The target was a sigma factor from Bacillota.

Target sequence: MENLEKELATDDLFVKVEGMFYHYENLKKEITYIDEEIEFIEQDYLGCGSIEYSERVQTSTNISSSIEREIIQKQKQIEFLEKEKRKKERDLKRIERAKANFNREEEEMFKIRYLLKIKDWKVYGDKMNVGKDTYYSIRDNMIYKSMSTMYPFYNFKNTAMEGILNF

Starting minibinder: PNFKGIDVSSLSEDELIDLLEDLAKAFGGVTAEDIMDFLFDKFDLTTEEEVLNDPEAREMVQQMVKALQ

Every structure and outcome here came from prediction, and none was measured in an experiment.

The first design made substitutions D34T and D41Q in binder helix 2, where D34 had rested against target P152 and D41 had formed salt bridges with target R90 and R94. It was predicted to hold the target far more loosely than the starting binder, which remained the running best. T34 still touched P152, but Q41 made only a hydrogen bond to R94. Losing a negative charge beside two arginines was probably costly, even though binder D37 picked up a salt bridge to R94.

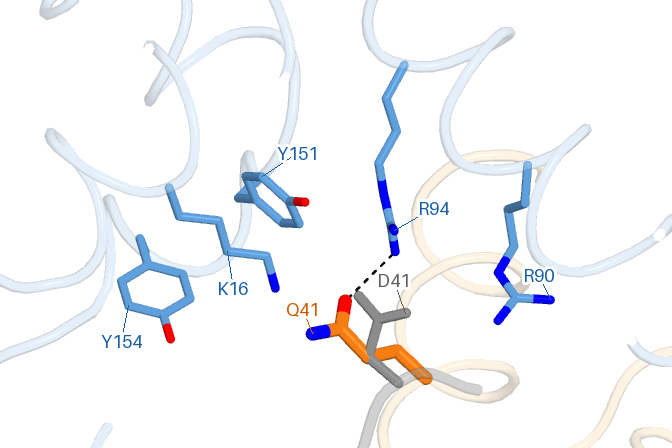
D41Q, with the old side chain gray, the new one orange, and target residues including R90 and R94 blue. Here and below, any dashes link polar atoms that lie close in one sampled model; the description keeps to bonds found in a majority of the models.

V30T and T46V altered two binder loops. V30 had nestled against target P152, F153 and F156, while T46 had lain along target K83, R86 and K87, hydrogen-bonding to R86. The pair disfavored predicted binding. T30 only grazed F153, and V46 kept its neighbors but lost the hydrogen bond. A hydroxyl had seemingly been added where the target was nonpolar and removed where it was useful.

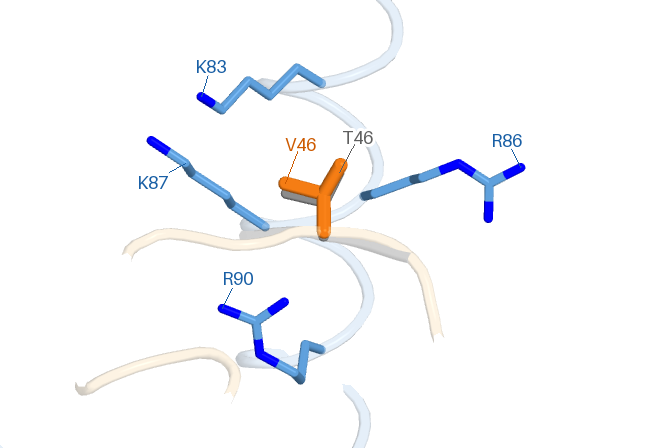
T46V beside target K83, R86, K87 and R90.

Next came D37V and D44Q. D37 had brushed target R90, R94 and R97, and D44 had made a salt bridge with target K87 and a backbone hydrogen bond to K83. Predicted recognition deteriorated sharply, and the binder could not be placed reliably. Removing two acids facing a basic helix was a plausible cause.

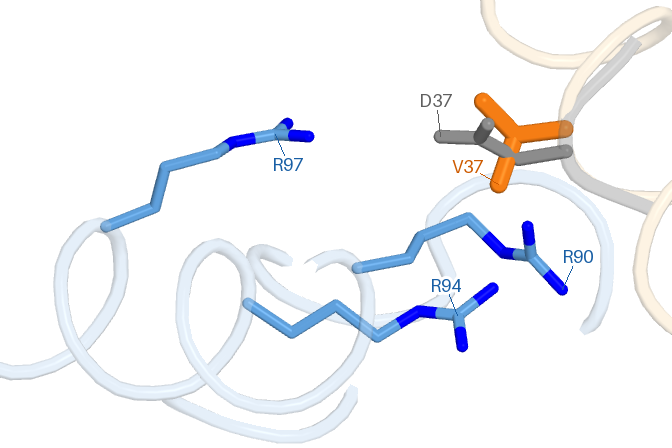
D37V near target R90, R94 and R97.

D34Y and T46R replaced the residues contacting target P152 and the K83, R86 and K87 cluster, respectively. The modelled hold was much looser than the running best's, with no dependable arrangement of the chains. Arginine may have been repelled by that positive cluster, though the bulky tyrosine could also have contributed.

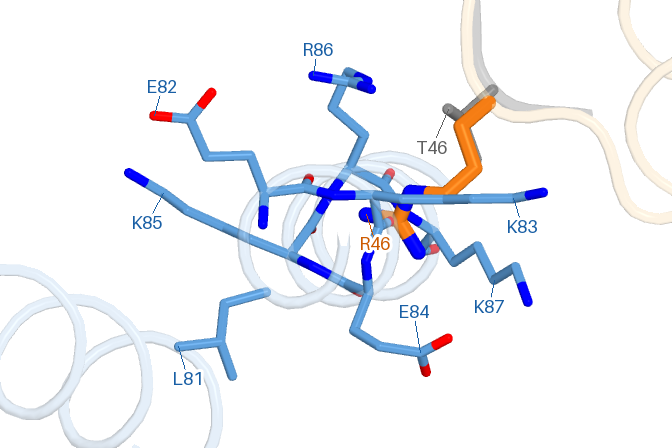
T46R laid onto the earlier design's pose, along target L81 through K87.

I35R and K42Y changed helix 2 residues that had leaned on target F153 and F167, respectively. Together they strongly disfavored computed binding and left the binder's position uncertain. A charged arginine probably suited the nonpolar F153 poorly, but its effect could not be separated from the tyrosine's.

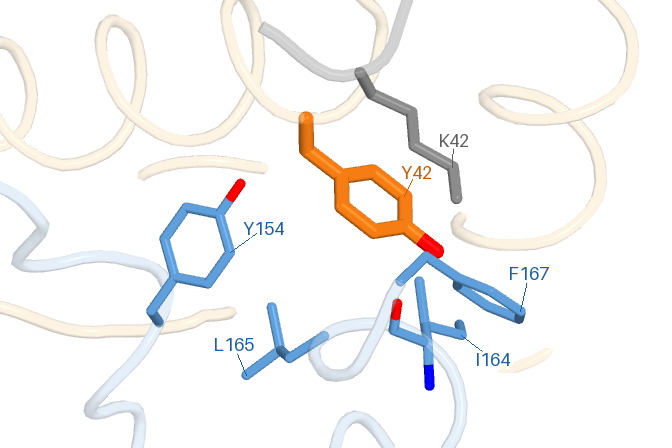
K42Y laid onto the earlier design's pose, near target Y154, I164, L165 and F167.

Another design combined F27Y with D34Y. F27, in binder helix 1, had sat among target F153, F156 and M161, and D34 against P152. Expected recognition fell steeply, and no trustworthy complex emerged. The substitutions may have pushed a hydroxyl into a greasy patch and crowded its edge.

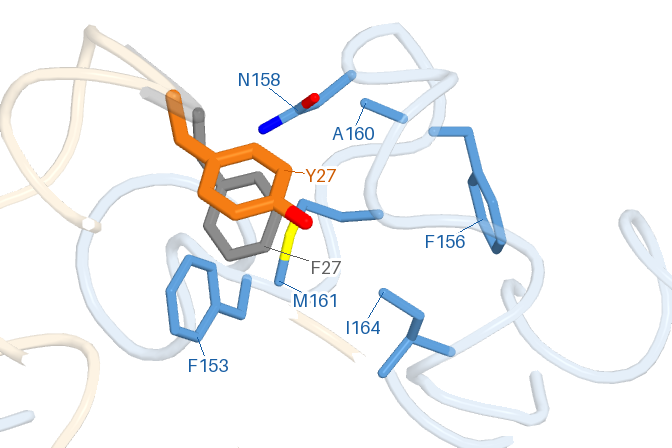
F27Y near target F153, F156, M161 and I164.

D22E lengthened a helix 1 residue with no lasting target contact, and F40Y added a hydroxyl to a helix 2 ring lying against target R90. This design was predicted to hold on more tightly and became the running best, carrying both substitutions forward. E22 stayed clear of the target, Y40 still lay against R90, and binder D34 gained a salt bridge to target R97. That bridge may have helped, but neither substitution could be credited alone.

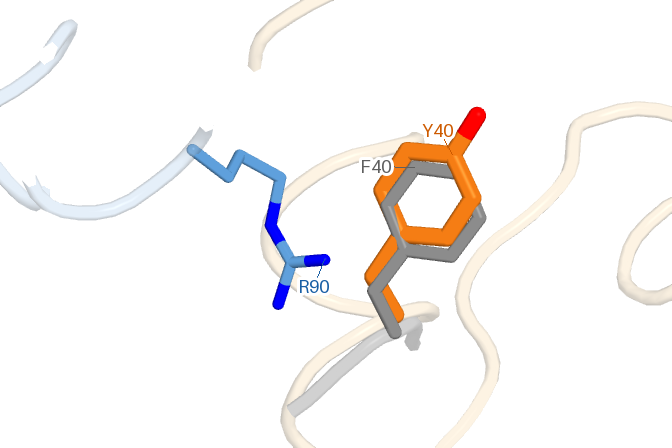
F40Y beside target R90.

D34T and T46I followed. D34 now touched both target R97 and P152, while T46 retained its contacts with target K83, R86 and K87. The combination heavily disfavored predicted binding, and the binder found no reliable position. The likely costs were the charge that paired with R97 and the hydroxyl that could bond to R86.

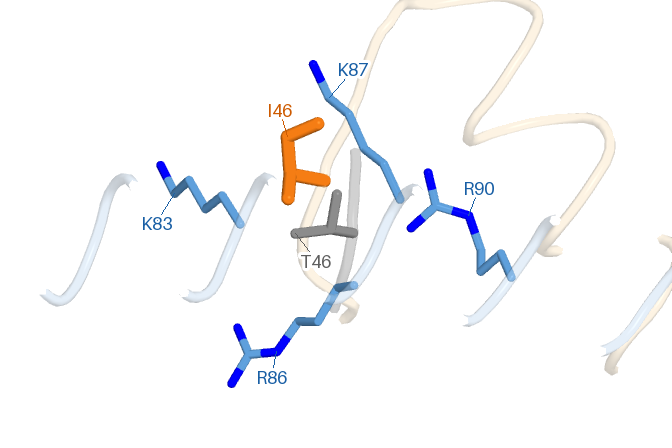
T46I near target K83, R86, K87 and R90.

F27W enlarged the ring contacting target F153, F156 and M161, and L45Y replaced a loop residue that had only skimmed target R90. Computed recognition deteriorated. W27 kept the same three partners and Y45 made a backbone hydrogen bond to R90, but binder V30 lost touch with target P152. The larger ring may have nudged the neighboring loop out of place.

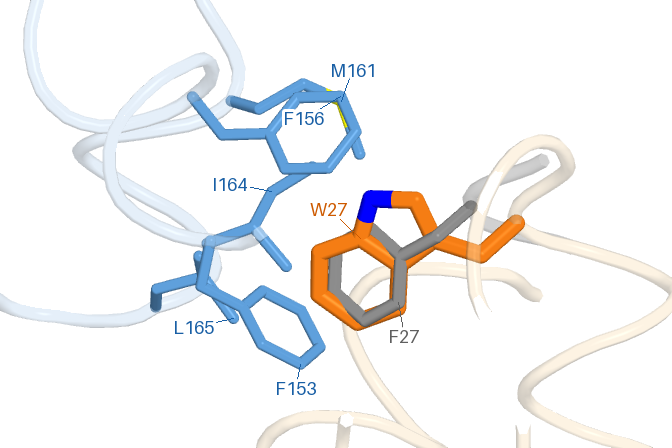
F27W among target F153, F156, M161, I164 and L165.

E33W and D41W replaced two helix 2 acids, E33 having paired with target K93 and D41 with R90 and R94. The binder was expected to grip far more loosely than the running best. W33 lay against target R90 and R97, W41 reached target F167, and binder V30 again left P152. The new packing apparently could not make up for the lost salt bridges.

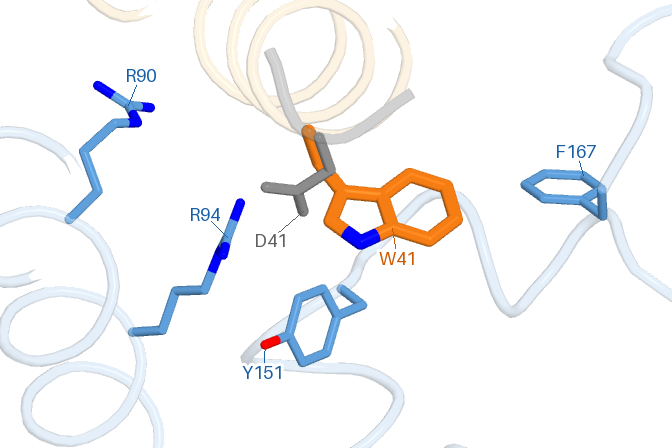
D41W near target R90, R94, Y151 and F167.

S9D changed a loop residue without a persistent target partner, and I35L reshaped a side chain touching target F153. The pair favored predicted binding, and both entered the new running best. D9 remained out of contact and L35 stayed on F153. Binder D34 gained contact with F153 but lost its bridge to R97, and binder M64 left F153. Leucine may have fitted the ring or its own helix better, although these mixed changes did not clearly explain the gain.

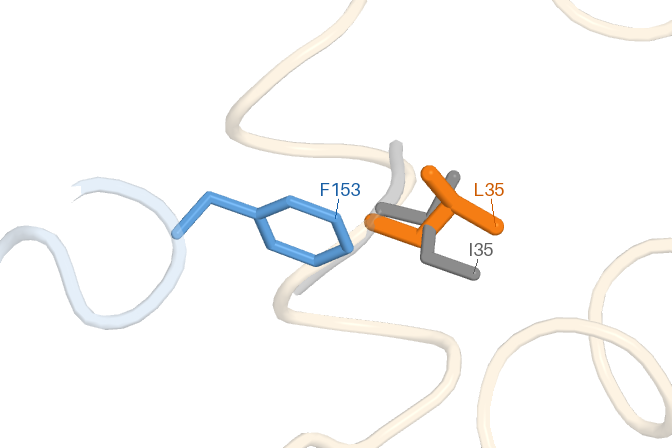
I35L against target F153.

F27I and D34K were then made together. F27 had contacted target F153, F156 and M161, and D34 had contacted P152 and F153. Modelled recognition worsened greatly, leaving no credible placement. Isoleucine probably filled the aromatic patch less well, while lysine would have brought a positive charge near target R97.

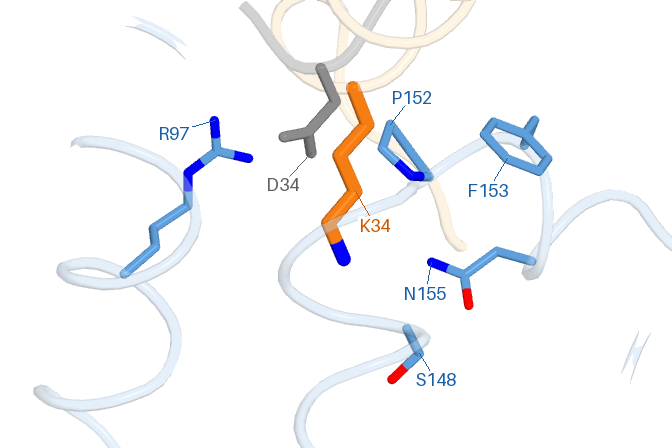
D34K near target R97, P152 and F153.

D37Y and K42I altered two charged helix 2 residues. In the running best, D37 formed salt bridges with target R90 and R97, and K42 hydrogen-bonded to the backbone of target L165 and N166. The predicted hold became much looser. Y37 rested on R90 and R94, while I42 touched target L4. Trading charge pairs and hydrogen bonds for packing seemed a poor exchange.

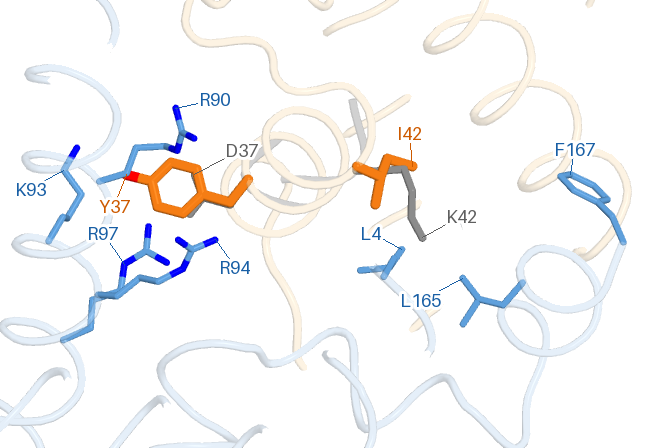
D37Y and K42I, with target L4, R90, R94, R97, L165 and F167.

A32F and Y40M also fell in helix 2, where A32 had no regular target contact and Y40 lay against target R90. They favored computed binding, and both were kept in a new running best. F32 still made no steady contact, and M40 took over the place against R90, so the contacts did not explain the improvement. They did suggest that position 40 needed no aromatic ring.

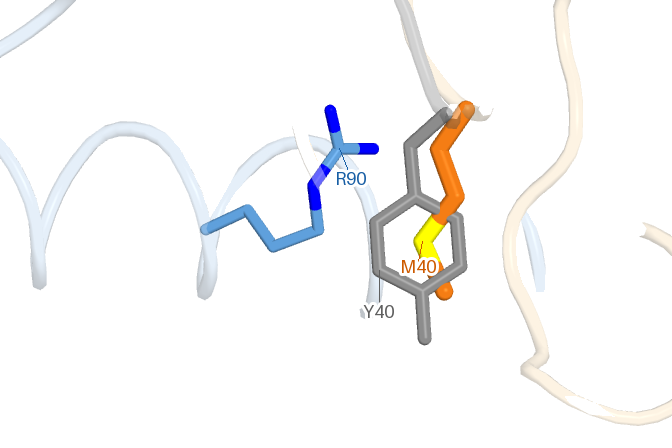
Y40M beside target R90.

F38D and A67H replaced two nonpolar residues. F38, in helix 2, had pressed against target F153, L165 and F167, and A67, in helix 4, against M161 and I164. Predicted recognition declined drastically, and the binder's placement was unresolved. Burying an acid among nonpolar side chains was probably unfavorable, and histidine may have been too large for alanine's space.

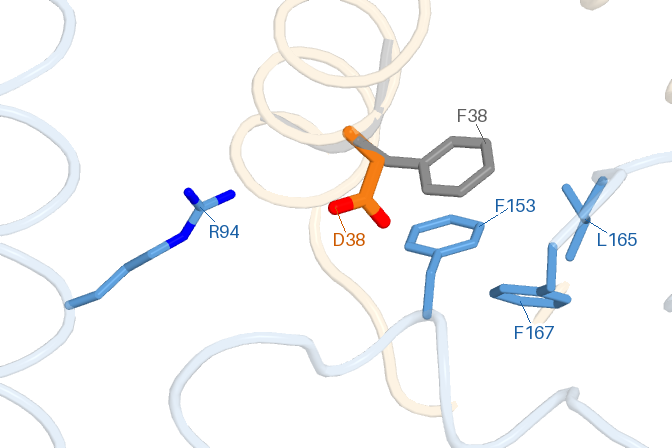
F38D laid onto the earlier design's pose, near target R94, F153, L165 and F167.

F27Y was paired with E50L. F27 had still touched target F153, F156 and M161, whereas E50, in helix 3, had no stable target contact. This design was predicted to hold on far more loosely than the running best. L50 stayed off the target and Y27 kept only M161. Binder D34 also lost target F153, and binder T47 lost R86. The hydroxyl probably disturbed the nonpolar patch, though an effect of E50L on the fold could not be excluded.

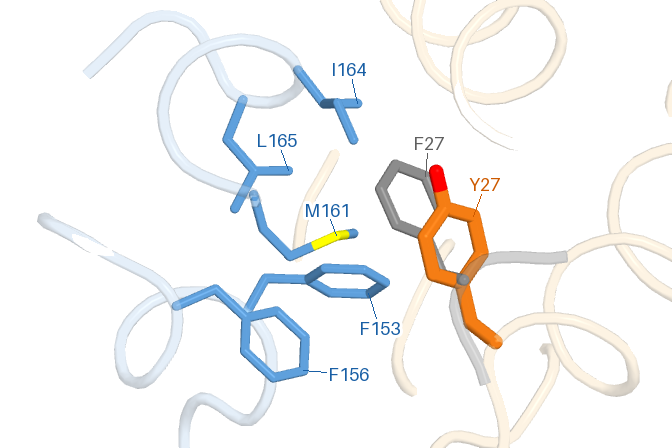
F27Y beside target F153, F156, M161, I164 and L165.

The best design overall carried S9D, D22E, A32F, I35L and F40M, the last reached by way of tyrosine. Its interface was modelled with confidence, and its predicted binding was far better than the starting binder's.

Final sequence: PNFKGIDVDSLSEDELIDLLEELAKAFGGVTFEDLMDFLMDKFDLTTEEEVLNDPEAREMVQQMVKALQ

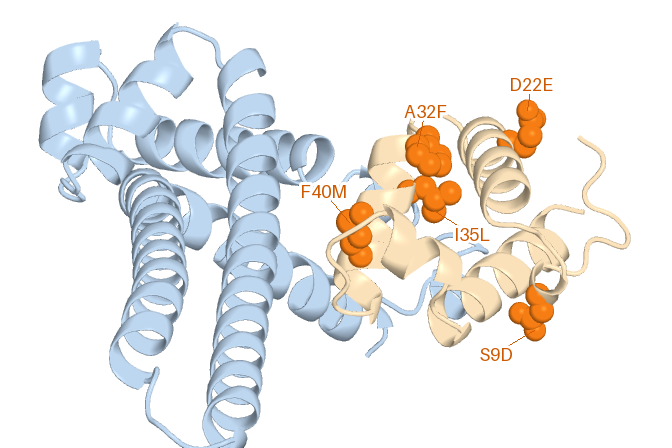
The final complex, with the target pale blue, the binder pale orange, and side chains differing from the start as orange spheres.

The predictions favored a binder that matched two kinds of target surface, although paired substitutions left each position's role an inference. The nonpolar patch of target P152, F153, F156, M161, I164, L165 and F167 was best met by phenylalanines at binder positions 27 and 38, aliphatic V30 and L35, and small A67, with M60 alongside. The basic helix from target K83 to R97 called for acids at binder positions 33, 34, 37, 41 and 44. Binder T46 and K42 supplied hydrogen bonds to target R86 and the L165 and N166 backbone, while position 40 accepted methionine or an aromatic ring against R90. The changes to avoid were removing those acids or hydrogen bonds, placing positive charge against the basic helix, putting polar groups into the nonpolar patch, and altering the size or shape of F27.